Substitutions in a nanobody against a Crp/Fnr family regulator

The target was a Crp/Fnr family transcriptional regulator from Hymenobacteraceae. The site combined a glutamine-bearing helix, a hydrophobic patch on neighbouring strands, and several arginines on strand and loop segments.

Target sequence: MDTLQQNILQKQFPQLEQPLLQEILQQSVLRQVEEGDEVLRSGQYIRSTILLLNGLLKVYREDDEGNEFLMYYLEPGNACALSIMCSARTEKSQIMAKAVEPSEVVLIPAQLSETWLGKYKTWQSFVIASYRQRFEELLQTLDSIAFKALDERLLFYLERHVKVRGTTIKLSHQQIADELNSSREVISRLLKKLEQTGALTLHRSYIEVHDLALV

Starting nanobody (VHH): EVQLVESGGGVVQPGGSLRLSCAASGFTVSTVNMYWYRQAAGIERELIASIKKDGSINYVDSVKGRFTISRDNSENTMYLQMNSLRAEDTGLYYCTAIAEDRSGGFPNLILYWGQGTLVTVSS

Modelled complex:
């Protein structure tokens, strides 16, 4: 990685101590990934720690029929939490990750990043904070599934998407239904109800969100 | 199968020289990033020199000007020429390589280690 990449790395990970930043610069690999590219597949052994430098990753699970369930989005300045821990007794991934826009990832051999847990206190804190943040997001998703009606789950889903991606949602009704474990017909019906309130407008290939608080 | 075998360590007086070798198998030394680490007793391993596949070379300040990293594709070997050795250079020296795991879609990185070769600098 060069001097420009060093400055970007320090900006995105300001909590990391300088000796650690130097190790990352020397021993990591920067990869460009295009929208739709898979960064982690279910069943793949996790042998690299993945840091997101720029762009956005979707972290999700797949069922046996290929239906996707959104877990969370990974933003720049964060690590894919499961990718941080890997050892000789390696585990296969239980999750998938793909880029939802052009992205830059920093790859670090997992054996090396694991040794940093004993060497750098700022790495320890970063790893713990990463897992805590992911765990809290998973609890919010579980609450949505377990305790809320589908219309409330749809609103929560739309609000989360807007916060991260903006007010234009370029997803099909089928894709939204898959992520909420519902049918296309039910989601289409609920989206139509939201359009009738003025909260959004349905277009042929996208959804324009105006104000979800009108519901 | 990837293997890294260091050699060339030994006992040397301060001011002396040693040349360490890292013979590689399972990959070509010019196609990956390679590194020298050292470990003094009771201290964590320290990265001291690197040579990347694009040819760029880095050293830590404590060895800069005294150590030279190089590689020879015909022998598939990386070297560390150590000159003006000091007592604080005493330790176990490891070579490493970072290779891409080519299975699956997105590449993973694998860190390979040699067994180490001992360098003792004593009067």
């Amino acid at each position: 990685m060069d001097t420009l990449q060093q400055n970007i790395l320090q900006k995105q990970f300001p909590q990391l101590e300088q000796p650690l930043l130097q190790e990352i610069l020397q021993q990591s690999v920067l990869r460009q990934v295009e929208e739709g590219d898979e960064v982690l597949r279910s069943g793949q052994y996790i042998r690299s720690t993945i840091l997101l430098l720029n762009g956005l990753l979707k972290v999700y699970r797949e069922d046996d029929e290929g239906n996707e369930f959104l877990m969370y989005y990974l933003e720049p300045g964060n690590a894919c939490a499961l990718s941080i821990m890997c050892s000789a007794r390696t585990e296969k991934s239980q999750i998938m990750a793909k880029a939802v826009e052009p992205s830059e990832v920093v790859l670090i051999p997992a054996q090396l990043s694991e040794t940093w847990l004993g060497k750098y206190k700022t790495w320890q804190s970063f790893v713990i904070a990463s897992y805590r943040q992911r765990f809290e997001e998973l609890l919010q998703t579980l609450d949505s599934i377990a305790f809320k009606a589908l219309d409330e789950r749809l609103l929560f889903y739309l609000e989360r998407h807007v916060k991260v991606r903006g007010t234009t949602i370029k997803l099909s009704h089928q894709q939204i239904a898959d992520e909420l474990n519902s049918s296309r017909e039910v989601i289409s019906r609920l989206l139509k109800k939201l359009e009738q309130t003025g909260a959004l407008t349905l277009h042929r290939s996208y959804i324009e969100v105006h104000d979800l608080a009108l519901v | 199968e990837v293997q890294l075998v260091e050699s060339g360590g030994g006992v040397v007086q301060p001011g002396g020289s040693l040349r360490l070798s890292c013979a590689a198998s399972g990959f070509t030394v010019s196609t990956v990033n390679m590194y020298w680490y050292r470990q003094a007793a009771g201290i964590e391993r320290e990265l001291i020199a690197s040579i990347k596949k694009d040819g760029s070379i880095n050293y830590v300040d404590s060895v800069k000007g005294r150590f030279t990293i190089s590689r020879d594709n015909s022998e598939n070997t990386m070297y560390l020429q150590m000159n003006s050795l000091r007592a604080e250079d005493t330790g176990l020296y490891y070579c490493t390589a970072i290779a891409e795991d080519r299975s699956g879609g997105f590449p993973n990185l694998i860190l390979y280690w040699g067994q180490g070769t001992l360098v003792t600098v004593s009067s």

Numbering is sequential along each chain and follows no antibody scheme. At the start, the binder's CDR1, CDR2 and framework met target Gln26 and Gln27, while CDR3 covered the patch around target Val29, Leu107 and Pro109 and reached Arg31 and Arg47. All structures and binding effects here were computed, and experiments would be needed to confirm them. Each mutant was made from, and compared with, the baseline, meaning the best design up to that point.

1. E100A removed a CDR3 glutamate that formed a salt bridge with target Arg31. Predicted binding was greatly reduced, and the starting design remained the baseline. The mutant could not be placed reliably on the target, so the lost charge pair was a plausible cause rather than a demonstrated one.

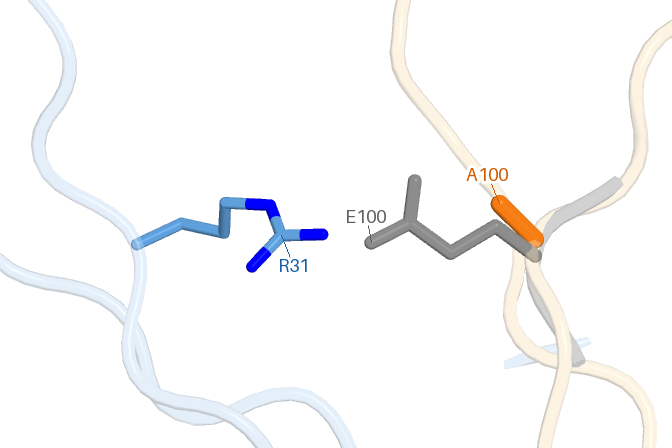
E100A beside target Arg31, with the old side chain in gray, the new one in orange and the target in blue. Dashes in these pictures mark polar contacts in a single prediction; the text follows the consensus of the predictions, so the two can differ.

2. I110D replaced a CDR3 isoleucine that rested against target Arg47. Predicted affinity rose, and this became the baseline. Asp110 kept the contact and added a salt bridge, while binder Asn108 gained a hydrogen bond to the same arginine's backbone. A carboxylate probably suited this positively charged neighbour better than a hydrocarbon did.

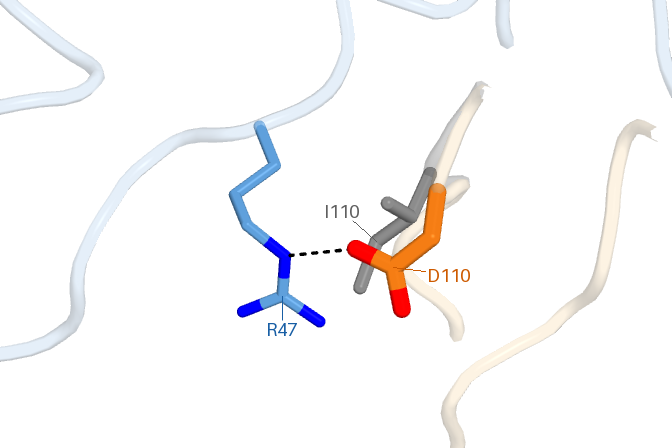
I110D beside target Arg47.

3. L111I moved the branch point of a CDR3 side chain touching target Pro109, Gln111 and Leu112. Predicted binding was essentially unchanged, so leucine stayed. Isoleucine reached the same three residues, suggesting that this surface accepted either shape.

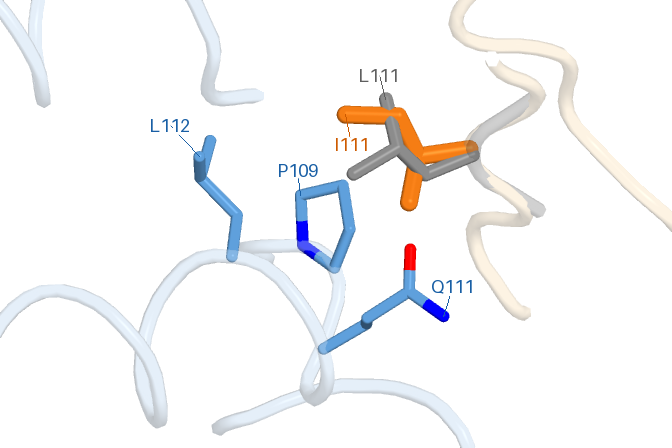
L111I with target Pro109, Gln111 and Leu112.

4. N58Q+F106I+L109V altered CDR2 and CDR3. Binder Asn58 had touched target Gln26; Phe106 had covered target Val39, Leu40, Arg41 and Gln44; and Leu109 had sat on target Val29, Leu107, Ile108 and Pro109. The mutant was predicted to bind more tightly, and all three substitutions were carried forward. Gln58 added a hydrogen bond to Gln26, Ile106 lay against target Glu38, Arg41 and Gln44, and Val109 kept the leucine's partners, including a backbone hydrogen bond to target Ser48. Glutamine's longer reach may have helped, but its contribution was not isolated.

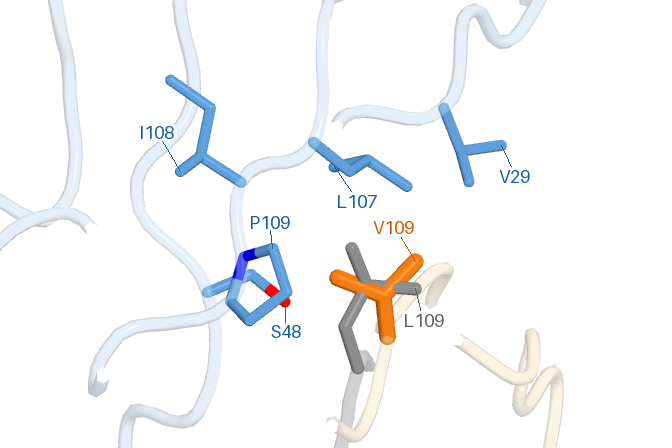
L109V among target Val29, Ser48, Leu107, Ile108 and Pro109.

5. I98S+R102E+D110N changed three CDR3 residues: Ile98 lay against target Gln27 and Pro109, Arg102 sat near the like-charged target Arg31, and Asp110 paired with target Arg47. Predicted affinity fell sharply, and the baseline stood. Glu102 formed a salt bridge with Arg31, but Ser98 only grazed Gln27 and Asn110 had no lasting partner. The lost packing and charge pair apparently outweighed the new bridge.

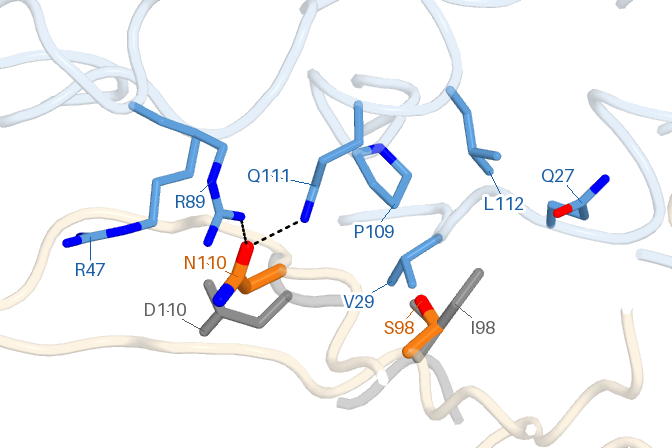
I98S+D110N with nearby target residues including Gln27, Arg47 and Pro109.

6. E100H+I106Y replaced the glutamate contacting target Val29 and Arg31 and the isoleucine contacting target Glu38, Arg41 and Gln44. This mutant was predicted to bind far worse and was dropped. Tyr106 added hydrogen bonds to Glu38 and Arg41, but His100 hardly reached either of its predecessor's partners. Given the result with E100A, losing the glutamate was the likelier cause.

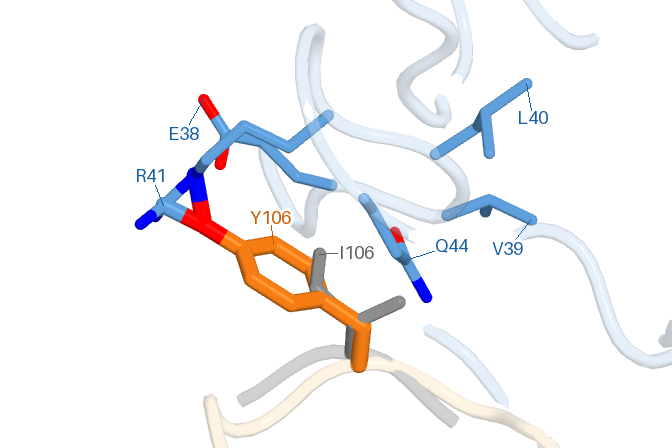
I106Y against target Glu38, Val39, Leu40, Arg41 and Gln44.

7. V32I enlarged a CDR1 residue that had no persistent contact with the target. Predicted binding stayed about level, and valine was retained. Isoleucine found no partner either, which probably explained why the extra carbon mattered so little.

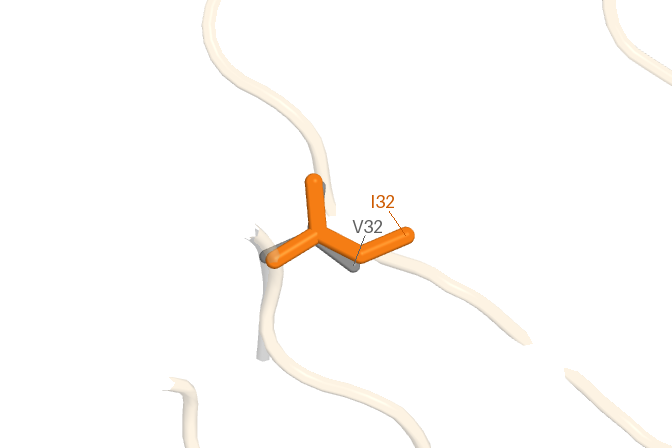
V32I, with no target residue close enough to draw.

8. N108D put a charge on a CDR3 residue that leaned on target Arg47 and hydrogen-bonded to target Ser48. There was no appreciable change in predicted affinity, and the baseline was kept. Asp108 preserved both contacts and added a salt bridge to Arg47. Binder Asp110 already paired with that arginine, so a second acid may have gained too little to repay the cost of shedding water.

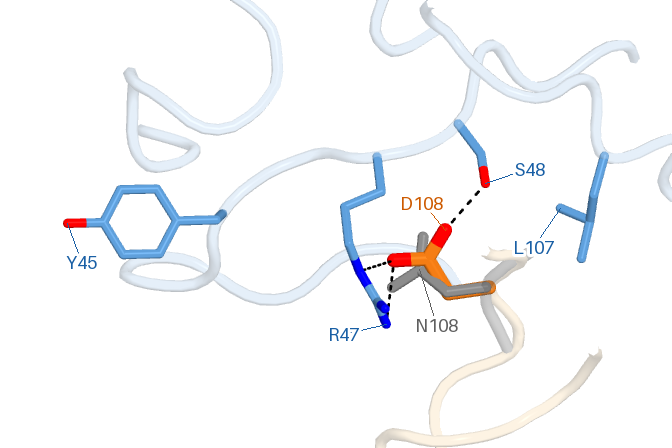
N108D with target Tyr45, Arg47, Ser48 and Leu107.

9. Y35R+G104A+D110G affected three parts of the interface. CDR1 Tyr35 had lain on target Gln26 and Gln27 and hydrogen-bonded to the Gln26 backbone, the backbone of binder Gly104 had bonded to target Arg41, and Asp110 had paired with target Arg47. Predicted binding was severely reduced, and none was kept. No dependable model of the complex emerged. Adding positive charge and removing an acid could both be unfavourable at an arginine-rich site, but the effects could not be separated.

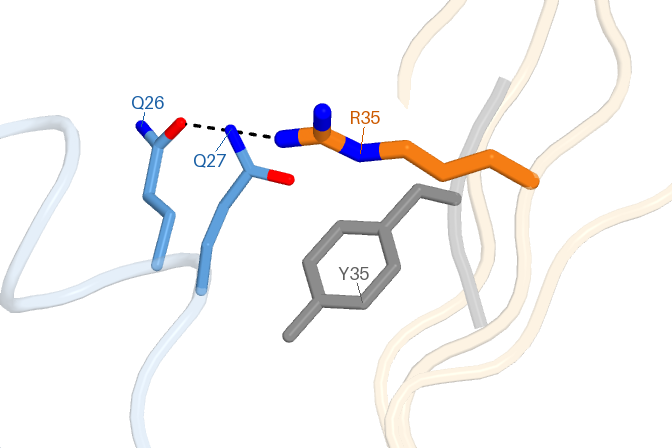
Y35R beside target Gln26 and Gln27.

10. Y35S+A99R shortened the same tyrosine on target Gln26 and Gln27 and replaced a CDR3 alanine that made no stable target contact. Predicted binding was improved, making this the baseline. Ser35 hydrogen-bonded to Gln27, and framework Tyr37 gained packing against Gln27 and a hydrogen bond to target Glu23, although binder Gln58 lost its bond to Gln26. The smaller residue may have let the framework settle against the helix. Arg99 had no regular partner, but an indirect contribution remained possible.

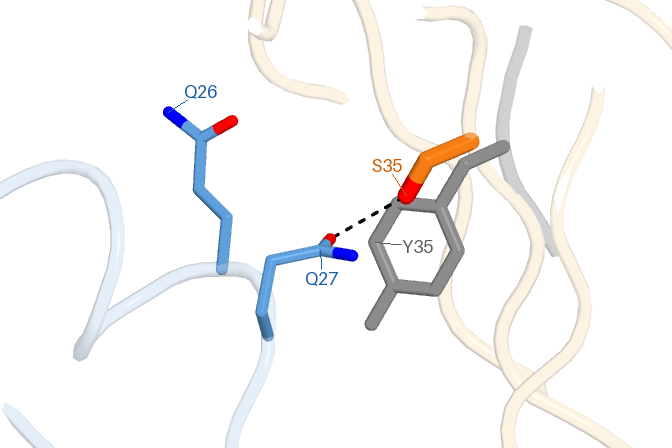
Y35S beside target Gln26 and Gln27.

11. I106F restored the aromatic ring where isoleucine now touched target Glu38, Val39 and Arg41. The mutant was predicted to bind about as well as the baseline, and isoleucine stayed. Phe106 contacted target Val39, Arg41 and Gln44. This loop seemed to accept either hydrophobic residue, suggesting that F106I alone had not driven the gain in mutant 4.

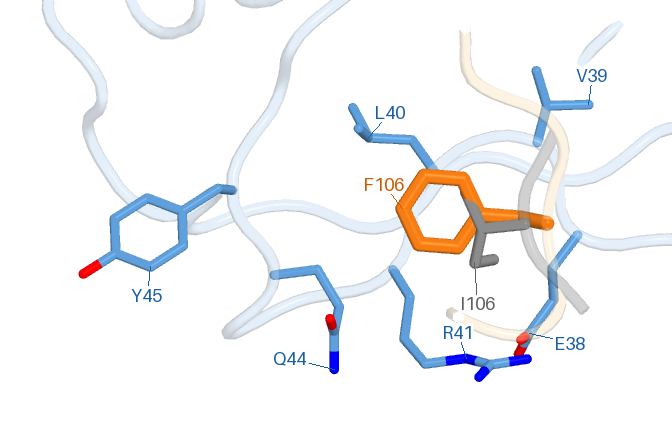
I106F against the target loop, including Glu38, Val39, Arg41 and Gln44.

12. S35Y+N108D+L111M changed the serine bonded to target Gln27, the asparagine at target Arg47 and Ser48, and the leucine on target Pro109. Predicted affinity fell, and the set was discarded. Asp108 paired with Arg47 and Met111 extended to target Leu112, but binder Tyr37 lost its Glu23 hydrogen bond and its Gln27 packing. Since N108D alone had been neutral earlier, the returning tyrosine was a reasonable suspect, though methionine could also have contributed.

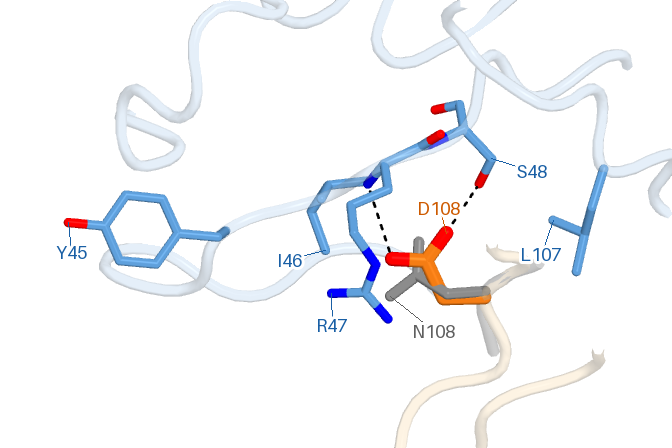
N108D with target Tyr45, Ile46, Arg47, Ser48 and Leu107.

13. S35Y+V109L+D110I restored three starting residues, replacing the serine at target Gln27, the valine on the hydrophobic patch and the aspartate paired with target Arg47. The mutant was predicted to bind much more weakly and was not retained. Tyr35 recovered its earlier contacts and Leu109 matched those of valine, but Ile110 made no sustained contact. Losing the salt bridge while returning bulk to position 35 probably contributed.

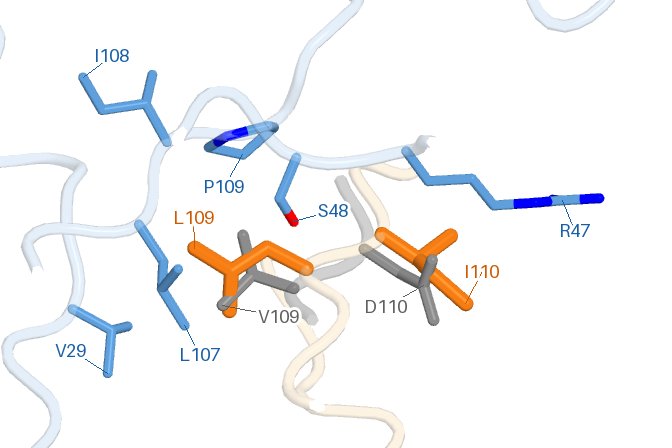
V109L+D110I with target Val29, Arg47, Ser48, Leu107, Ile108 and Pro109.

14. N108Q+V109D lengthened the amide at target Arg47 and Ser48 and replaced the valine on target Val29, Leu107, Ile108 and Pro109. A large fall in predicted affinity left the baseline in place. Gln108 still engaged both partners. Asp109 formed a salt bridge with target Arg31 but left Leu107, Ile108 and Pro109, suggesting that a charge pair could not replace this nonpolar packing.

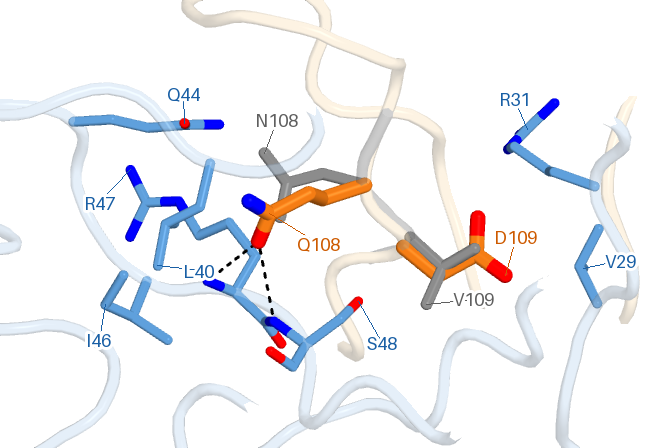
N108Q+V109D with target residues including Val29, Arg31, Arg47 and Ser48.

15. R102D+I106A+D110I replaced the arginine against target Arg31, the isoleucine on target Glu38, Val39 and Arg41, and the aspartate at target Arg47. Predicted binding was roughly unchanged, and the baseline held. Asp102 formed a salt bridge with Arg31, Ala106 still touched the target loop, and Ile110 lay against Arg47. Turning a repulsion into an attraction may have offset the lost Asp110 bridge, which was evidently dispensable in this combination.

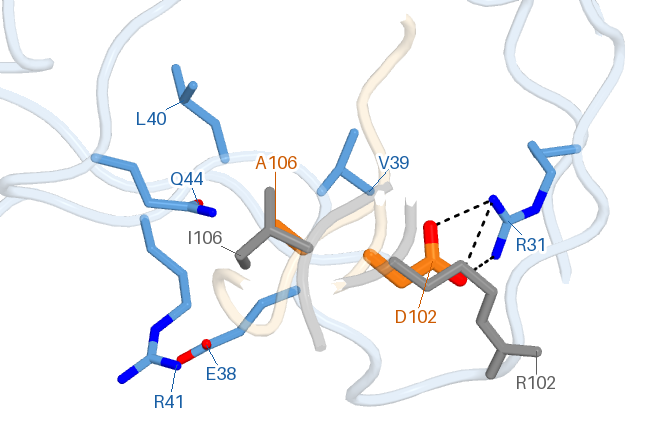
R102D+I106A with target residues including Arg31, Val39, Leu40 and Arg41.

16. S50L+E100K+P107Q altered a CDR2 serine hydrogen-bonded to target Gln26, the glutamate now resting on target Val29, and a CDR3 proline against target Arg31 and Val39. Predicted binding was greatly reduced, and all three were set aside. The complex was too uncertain to read new contacts from. Lysine near Arg31 could have been repelled, and leucine could not supply the serine's side-chain hydrogen bond.

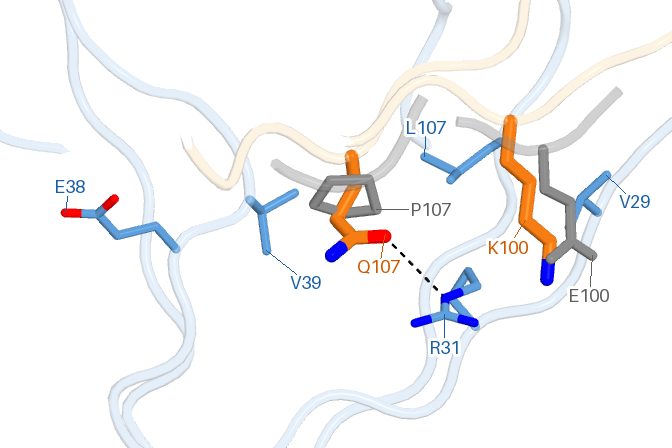
E100K+P107Q with target Val29, Arg31, Glu38, Val39 and Leu107.

17. E100T+V109N replaced two residues touching target Val29, the valine also covering target Leu107, Ile108 and Pro109. The mutant was predicted to bind far more weakly, so the baseline remained. Thr100 still touched Val29. Asn109 hydrogen-bonded to target Ser48 and the Leu107 backbone but packed only against Pro109. A polar residue again seemed poorly suited to the patch, although losing Glu100 may also have mattered.

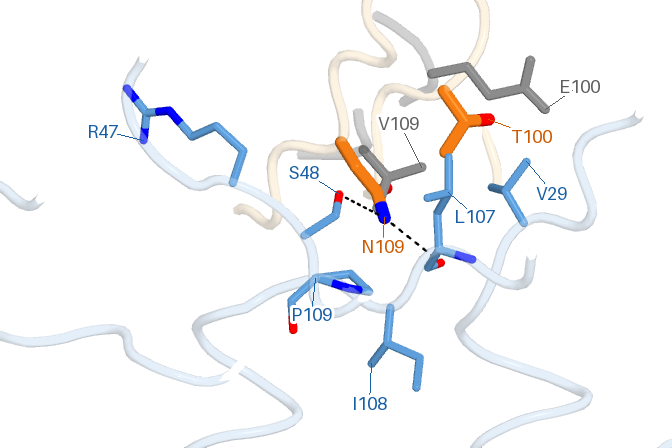
E100T+V109N with target Val29, Arg47, Ser48, Leu107, Ile108 and Pro109.

The best design overall was mutant 10, carrying Y35S+N58Q+A99R+F106I+L109V+I110D. It was predicted to bind far better than the starting nanobody, and its interface was modelled with confidence.

Final sequence: EVQLVESGGGVVQPGGSLRLSCAASGFTVSTVNMSWYRQAAGIERELIASIKKDGSIQYVDSVKGRFTISRDNSENTMYLQMNSLRAEDTGLYYCTAIREDRSGGIPNVDLYWGQGTLVTVSS

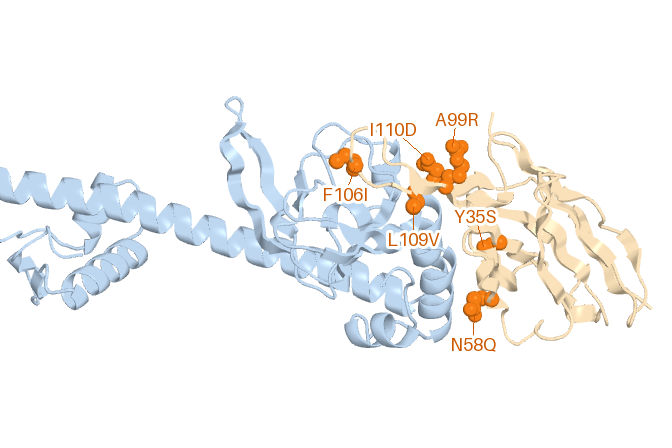
The final complex, with the target in pale blue, the binder in pale orange and the side chains that differ from the start as orange spheres.

Overall, the predictions favoured a CDR3 with nonpolar residues on the target's strand patch and acids near its arginines. Valine or leucine at binder position 109 covered target Val29, Leu107, Ile108 and Pro109, with binder Ile98 and Leu111 also meeting that proline. Aspartate at 110 suited target Arg47, and its loss was tolerated only in a mutant that also carried R102D+I106A. Every mutant lacking Glu100 was predicted to bind far worse, although its salt bridge to target Arg31 was absent from the final model, so contacts explained this preference only partly.

Against the target helix, the predictions favoured hydrogen-bonding side chains: a small serine at binder position 35, introduced together with Arg99, alongside Tyr37 and Ser50. Binder positions 32, 106, 108 and 111 tolerated modest changes. The things to avoid appeared to be a polar residue at 109, any of the tested replacements for Glu100, and the assumption that an extra salt bridge would make up for lost packing.